The target is a DUF4363 domain-containing protein from Bacillales. Its site is mostly helical and combines a hydrophobic stretch near the N-terminus, a leucine-rich patch leading into a loop, and a more polar surface running to the C-terminus.

Target sequence: MVKRISLMLLAFIVLSGCSTGSKEFKVQMNAIEQQLISEDWEALSPQLNTLVEAYDKNKWKIQLLGDEGEYERLYESINRLRAAVDSKDAESASLELATLKTIVQDIYSL

Starting binder: LARQLKAIVKKIAEEDENPAVAIFLLRILDYIEERIEIRKARRQPPPGGMSVEDQLREQNYQDFQNKLKKKKHQ

This is the structural model for those sequences.
């Protein structure tokens, strides 16, 4: 029955979304962390653009796994991290990276 | 979103003779909603204390600072 096939596809999408989005964010956060440790400000700006792209790509999964406030917090944290990087403020950037890691850990912890 | 999906799946399950897939999906969606509520509670600090979320943030910050120290000493 078409309804059962649709439900099975929905269940598959929900189950698969829980892990793939987390890995992508982890890869980007690790890259940003290494670049902060090396103080490679030139590499950080494009890396943050890649992180924003990952957010946009996975926004539907974040809306499924969390509520509206959680994905807004995530986006705000990314923007604050960008502002810290634009200012070359290592202390602010490290604080915001910790916030970003926490939000991602919370959203994807099942 | 999970709440909206639950309503749709419940309607389909009412019309289906064998609702096993719908029941399984509803259990997953219920779990997701429970996780959302737990995260909301984790953001609430105990009286005079630090929230679980704030503790995790501090741990992540200290982990980064430890990595930074190790890099500088290499």
């Amino acid at each position: 029955m078409v309804k059962r096939i649709s439900l099975m596809l929905l269940a598959f999408i929900v189950l698969s979304g829980c892990s793939t989005g987390s890995k992508e964010f982890k890869v980007q956060m690790n890259a940003i962390e290494q670049q902060l440790i090396s103080e490679d400000w030139e590499a950080l700006s494009p890396q943050l653009n890649t992180l924003v792209e990952a957010y946009d790509k996975n926004k539907w999964k974040i809306q499924l796994l969390g509520d509206e406030g959680e994905y807004e917090r995530l986006y705000e944290s990314i923007n604050r991290l960008r502002a810290a990087v634009d200012s070359k403020d290592a202390e602010s950037a490290s604080l915001e990276l910790a916030t970003l890691k926490t939000i991602v850990q919370d959203i994807y912890s099942l | 979103l999970a709440r909206q999906l639950k309503a749709i799946v419940k309607k389909i399950a009412e019309e289906d003779e064998n609702p096993a897939v719908a029941i399984f999906l509803l259990r997953i969606l219920d779990y997701i909603e429970e996780r959302i509520e737990i995260r909301k509670a984790r953001r609430q600090p105990p009286p005079g204390g630090m929230s679980v979320e704030d503790q995790l943030r501090e741990q992540n910050y200290q982990d980064f600072q430890n990595k930074l120290k190790k890099k500088k000493h290499q």

The binder has 74 residues and three helices. Helix 1 and the beginning of helix 2 lie against the target's N-terminal helix, the rest of helix 2 passes target Leu65, Asp106 and Leu110, and helix 3 reaches from target Thr102 to Ile37. Each mutant is made from, and compared with, the best design so far, called the incumbent. All structures and effects here come from computation, and none has been measured experimentally.

## Mutant 1: R35N

With R35N in helix 2, predicted binding is essentially unchanged. The arginine hydrogen-bonds to target Ser109 and lies against Leu110, whereas the shorter asparagine keeps only the Leu110 contact. Those hydrogen bonds seem dispensable, and the starting design remains the incumbent.

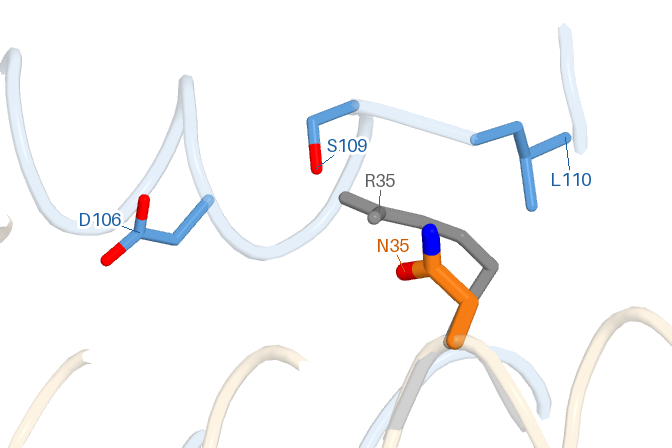
R35N beside target Asp106, Ser109 and Leu110, with the old side chain gray, the new one orange and target residues blue. Each close-up shows one of several predicted models, with close polar atoms joined by dashes; the text goes by what most predictions agree on, which may be fewer bonds.

## Mutant 2: L1M and K71Y

L1M at the N-terminus and K71Y in helix 3 are together predicted to stabilize the complex. Binder Met1 keeps the leucine's contact with target Leu64 but loses Gln63. Binder Tyr71 covers target Ile37, as the lysine does, and also reaches Ser38. A broad ring plausibly suits that hydrophobic spot, although neither edit is tested alone. Both are carried forward.

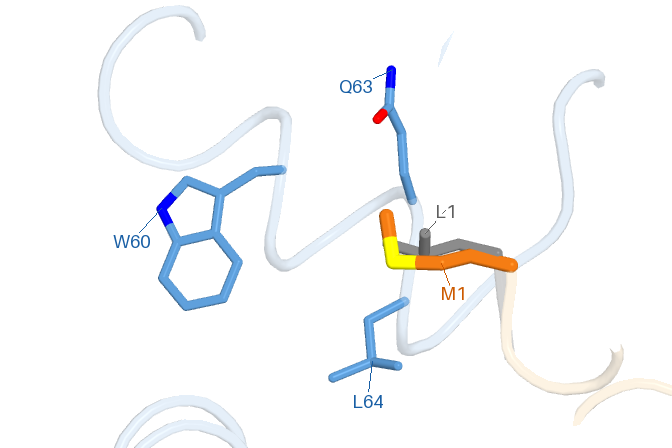
L1M near target Trp60, Gln63 and Leu64.

## Mutant 3: F24M, L25W and E53S

Combining F24M and L25W in helix 2 with E53S in helix 3 leaves predicted binding about level. The tryptophan retains target Leu10 and Ala11 and adds Leu7, including a backbone hydrogen bond, but binder residues 24 and 28 both lose target Leu15. The serine exchanges a salt bridge to target Arg73 for a hydrogen bond to Asp106, removing a like-charge pairing. Gains and losses may cancel, and the incumbent stays.

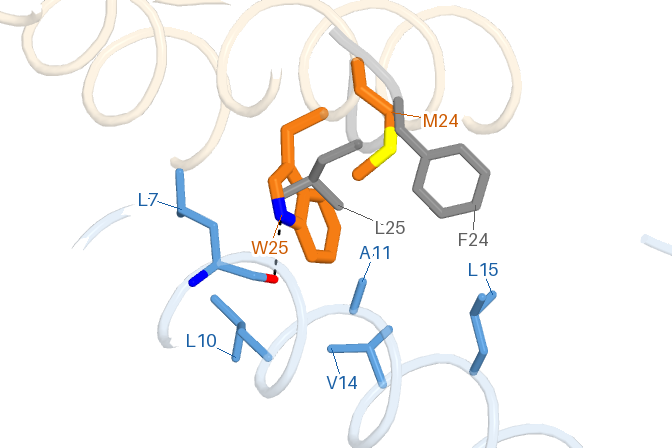
L25W and F24M with target Leu7, Leu10, Ala11, Val14 and Leu15.

## Mutant 4: Y31R, R39N and R42A

The modelled interface improves with Y31R, R39N and R42A, all in helix 2. Binder Arg31 only grazes target Leu110, to which the tyrosine is hydrogen-bonded, and Ala42 gives up a salt bridge to target Asp106. Binder Asn39 keeps a hydrogen bond to the Asp106 backbone, while binder Arg35 takes over the old Arg39 links to target Leu65 and Glu70.

Thinning out a cluster of arginines may help, but the contacts, many of them lost, do not readily explain the gain. All three edits enter the incumbent.

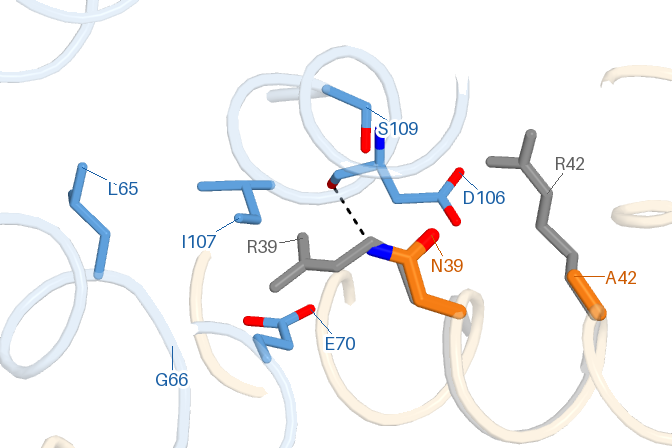
R39N and R42A among target Leu65, Gly66, Glu70, Asp106, Ile107 and Ser109.

## Mutant 5: I12L, R35N, I36Q and L56Q

The mutant with I12L in helix 1, R35N and I36Q in helix 2, and L56Q in helix 3 is expected to be a stronger binder. Binder Leu12 adds target Ser6 to its contacts with Lys3 and Leu7. Where isoleucine simply rests on target Gly66, binder Gln36 hydrogen-bonds to the backbone of target Leu64 and Leu65, a natural job for an amide at the end of a helix.

Binder Asn35 gives up the arginine's wider network but hydrogen-bonds to target Ser109, and binder Gln56 keeps target Thr102 while losing Gln105. Nearby, binder Ile32 gains target Leu64 and Leu110. No single edit can be credited, and all four are kept.

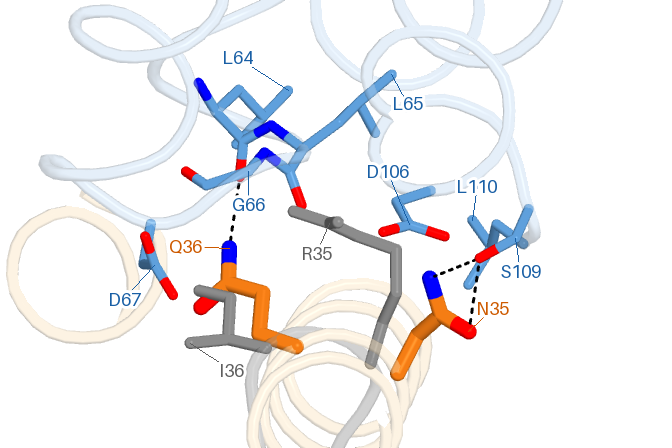
R35N and I36Q with target Leu64, Leu65, Gly66, Asp67, Asp106, Ser109 and Leu110.

## Mutant 6: K40R

K40R in helix 2 makes no appreciable difference to predicted binding. The lysine already touches target Asp67, and arginine turns that contact into a salt bridge. Since the charge is the same, there may be little to gain, and the lysine stays.

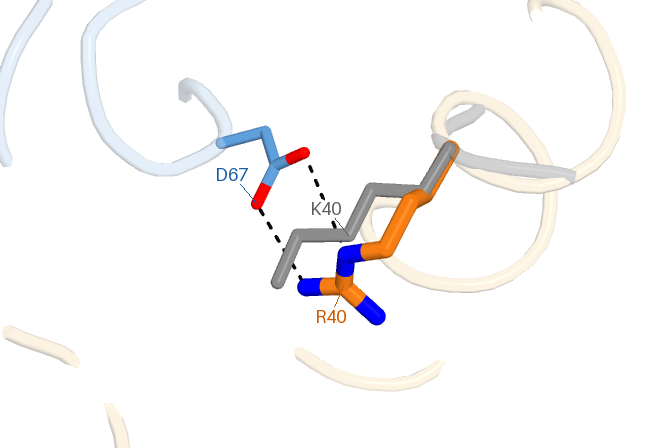
K40R next to target Asp67.

## Mutant 7: L25F

Predicted binding holds steady with L25F in helix 2. Phenylalanine keeps the leucine's contacts with target Leu10, Ala11 and Val14 and adds Leu7, while binder Leu12 loses target Ser6. As the earlier tryptophan suggests, there seems to be room for a ring but no clear reward. The edit is not kept.

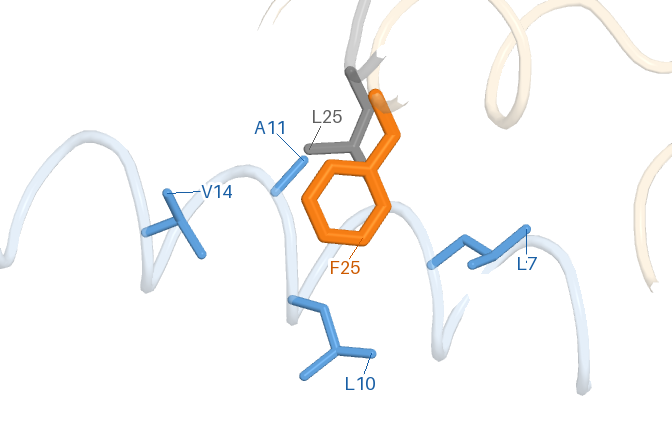
L25F against target Leu7, Leu10, Ala11 and Val14.

## Mutant 8: L12V and E53V

L12V in helix 1 and E53V in helix 3 are jointly predicted to diminish binding. The shorter residue 12 still meets target Lys3 and Leu7 but no longer reaches Ser6. Binder Val53 loses the salt bridge to target Arg73 and scarcely reaches Thr102; unlike the serine tried earlier, it offers no side-chain hydrogen bond in return. Either edit could be responsible, and both are dropped.

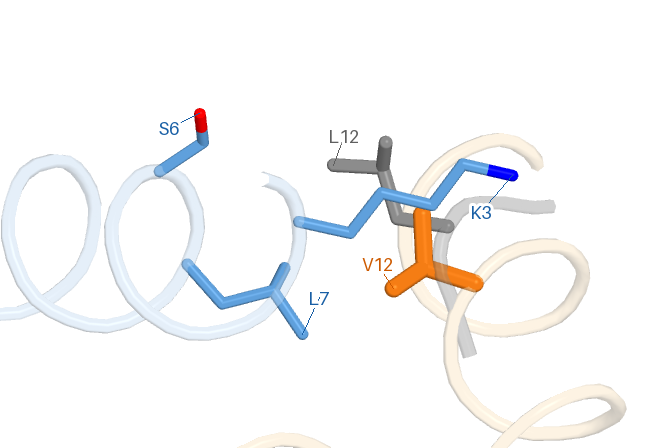
L12V beside target Lys3, Ser6 and Leu7.

## Mutant 9: A22Q

A22Q in helix 2 is predicted to destabilize the complex severely. The alanine sits just within reach of target Leu7, and the mutant cannot be placed on the target with confidence. Perhaps a longer, polar side chain crowds this hydrophobic corner or disturbs the binder's own packing. Alanine stays.

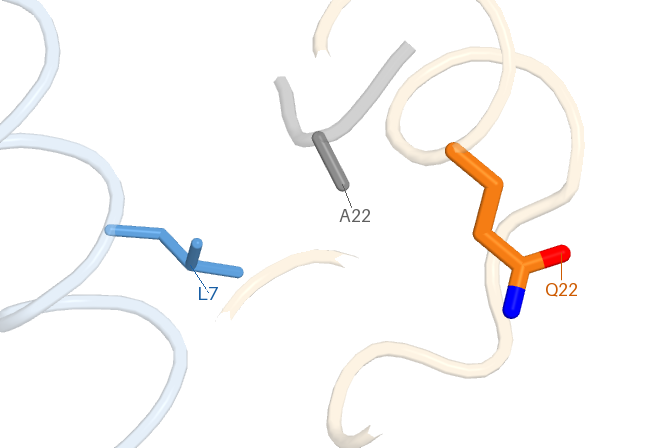
A22Q near target Leu7, with the mutant laid onto the earlier design's pose.

## Mutant 10: E53Q, K67R and Y71M

With E53Q, K67R and Y71M, all in helix 3, predicted binding is much the same. Binder Gln53 replaces the salt bridge to target Arg73 with hydrogen bonds to Arg73 and Asp106, so a neutral amide seems able to serve both charges. Binder Arg67 preserves the salt bridge to target Glu33, and binder Met71 keeps target Ile37 but loses Ser38. None is carried forward.

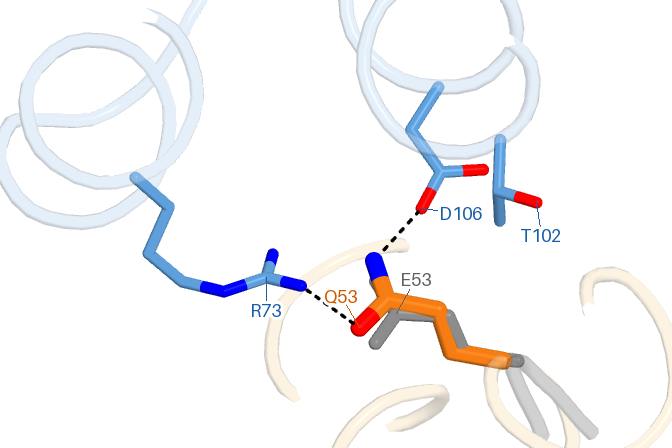
E53Q with target Arg73, Thr102 and Asp106.

## Mutant 11: V9I

The modelled interface deteriorates with V9I in helix 1. Isoleucine adds target Leu10 to the valine's contact with Leu7, but binder Leu12 loses target Ser6 and binder Leu25 loses target Val14. One extra methyl group may be enough to ease its neighbors off the target helix. Valine is retained.

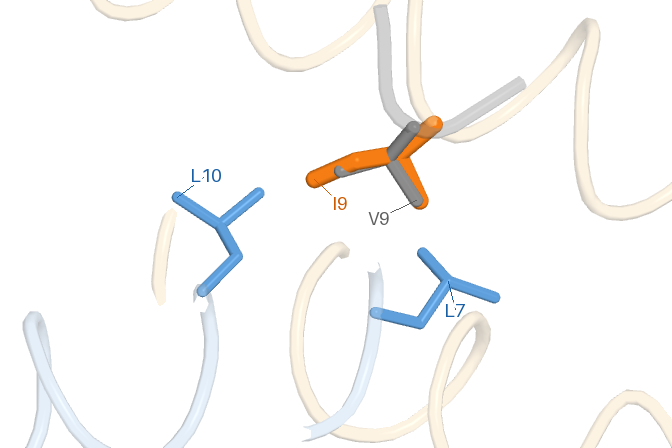
V9I against target Leu7 and Leu10.

## Mutant 12: D16E and N35S

D16E, in the loop after helix 1, and N35S, in helix 2, give what is expected to be a far weaker binder. In the incumbent, binder Asp16 forms a salt bridge with target Arg4, and binder Asn35 engages target Ser109 and Leu110. Both edits preserve chemical character while changing reach, but the mutant has no reliable modelled position, so the cause is unresolved. Neither is kept.

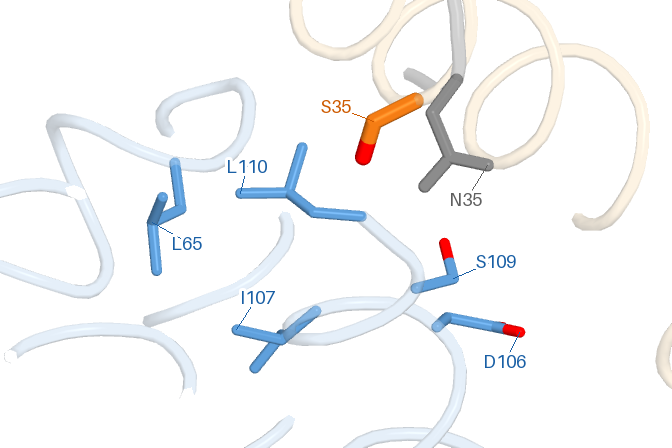
N35S with target Leu65, Asp106, Ile107, Ser109 and Leu110.

## Mutant 13: V9W, E15W, E17Y and K67R

Predicted binding is sharply reduced by V9W in helix 1, E15W and E17Y in the following loop, and K67R in helix 3. No trustworthy arrangement of the complex emerges. The edits put a large ring where valine meets target Leu7, remove the acid paired with target Lys3, and remove another near target Arg4.

K67R, facing target Glu33, appears harmless in mutant 10, so suspicion falls on the aromatic residues, particularly as even isoleucine is unfavorable at position 9. The incumbent stands.

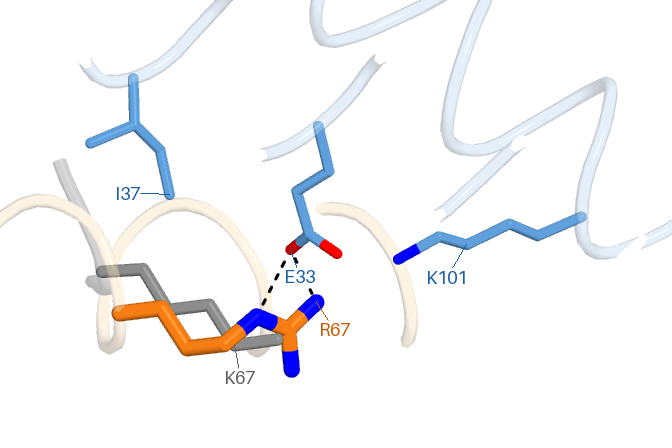
K67R with target Glu33, Ile37 and Lys101.

## Mutant 14: L12Y and L29N

L12Y in helix 1 and L29N in helix 2 are predicted to destabilize the complex greatly. The tyrosine keeps target Leu7 but loses Lys3 and Ser6, and the asparagine loses a marginal contact with target Leu64. Binder Met1 and Val9 also come away from the target. A bulky ring could displace helix 1, or a polar residue 29 could loosen the binder's core. Both edits are discarded.

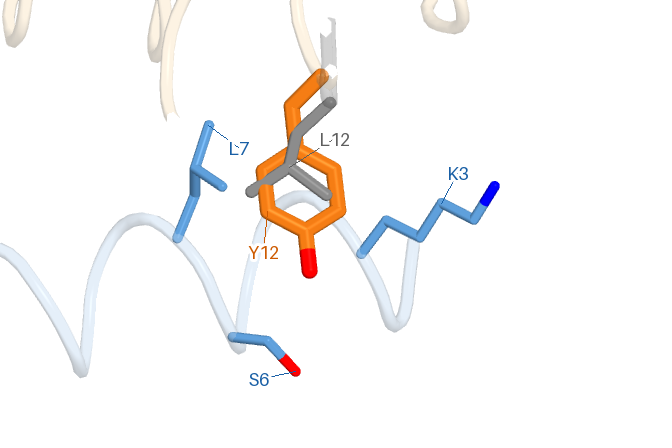
L12Y beside target Lys3, Ser6 and Leu7.

## Mutant 15: L25K

With L25K in helix 2, the modelled interface deteriorates markedly. Lysine keeps target Leu10 but loses Ala11 and Val14, and the binder shifts, costing helix 1 contacts at residues 9 and 12. Given that aromatic residues are accommodated here, the likely problem is a charge on a hydrophobic surface. Leucine stays.

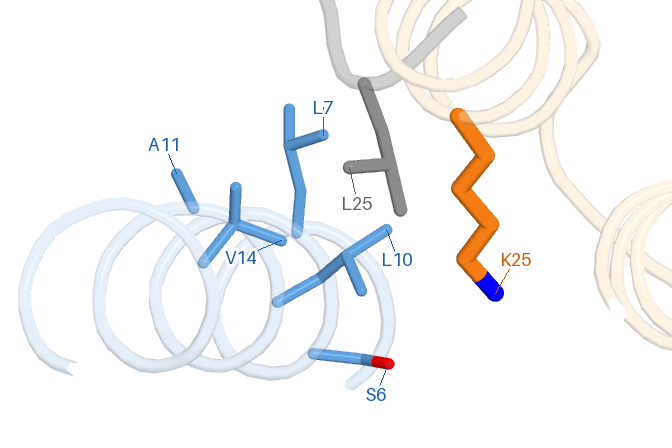
L25K with target Ser6, Leu7, Leu10, Ala11 and Val14.

## Mutant 16: I32L

I32L in helix 2 is predicted to diminish binding substantially. Isoleucine spans target Leu64, Leu65 and Leu110, whereas leucine misses Leu64, and neighboring binder Gln36 stops resting against target Leu65. The two isomers differ only in branching, so shape probably matters, though these modest changes do not fully account for so large an effect. The edit is dropped.

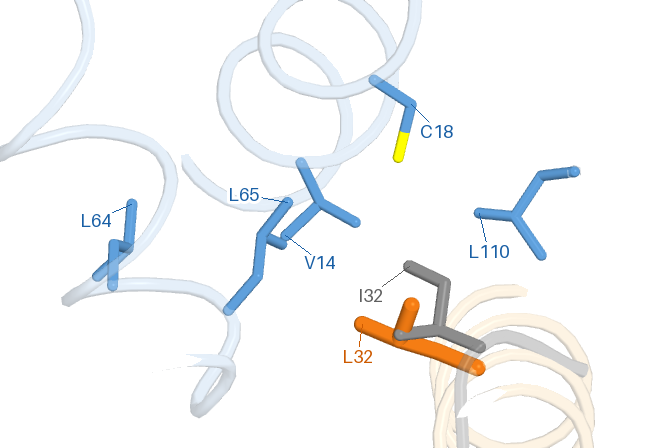
I32L among target Val14, Cys18, Leu64, Leu65 and Leu110.

## Mutant 17: A42R

A42R in helix 2 is predicted to boost binding. Alanine makes no lasting contact with the target, while arginine restores the starting design's salt bridge to target Asp106, the likely source of the gain. Mutant 4 may therefore have improved in spite of R42A, although the surrounding residues have changed since. This mutant becomes the incumbent.

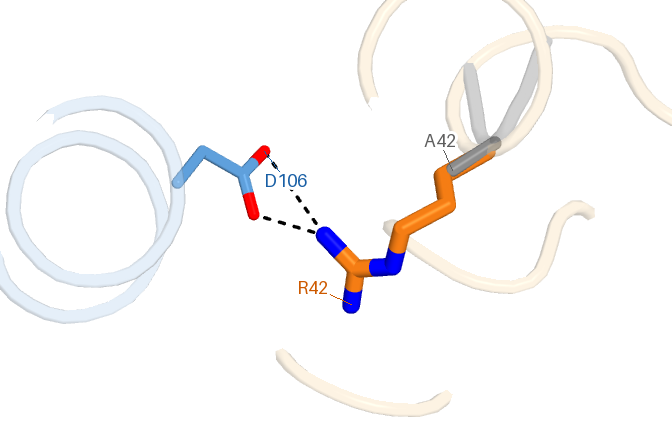
A42R facing target Asp106.

## The resulting design

Mutant 17 is the best design overall. Its interface is modelled with confidence, and it is expected to be a far stronger binder than the starting design, from which it differs by L1M, I12L, Y31R, R35N, I36Q, R39N, L56Q and K71Y.

Final binder: MARQLKAIVKKLAEEDENPAVAIFLLRILDRIEENQEINKARRQPPPGGMSVEDQQREQNYQDFQNKLKKYKHQ

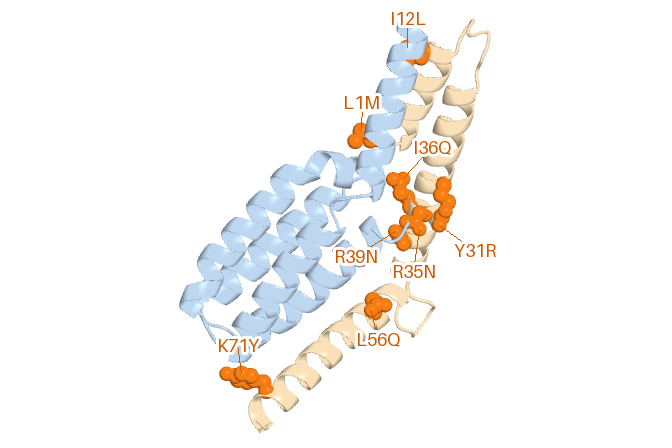
The whole final complex, with the target pale blue, the binder pale orange and side chains that differ from the start as orange spheres.

## What this target wants

The predictions favor closely fitted hydrophobic side chains along target Leu7 to Leu15: valine at binder position 9, alanine at 22, and leucine at 25, where an aromatic ring is tolerated. Leucine at 12 belongs to the best combination. At binder position 32 they favor isoleucine, spanning target Leu64, Leu65 and Leu110.

Further along helix 2, the favored pattern is polar. Binder Gln36 meets the target backbone around Leu65, binder Asn35 and Asn39 meet target Ser109, and binder Arg42 pairs with target Asp106. Arg42 has the clearest support, since the amides arrive in groups. On helix 3, the best model has a polar residue 53 facing target Arg73, a cation at 67 for target Glu33, and tyrosine at 71 over target Ile37. Binder Asn60, Tyr61 and Phe64 also sit in the interface but are untested.

The predictions argue against extra bulk at binder positions 9 and 22, lysine at 25 and leucine at 32. Less certainly, because the edits come in groups, they discourage changing the size of residue 12, putting valine at 53 or serine at 35, and altering the acidic loop facing target Lys3 and Arg4. An added contact is favored only some of the time, so it is worth checking what its neighbors lose.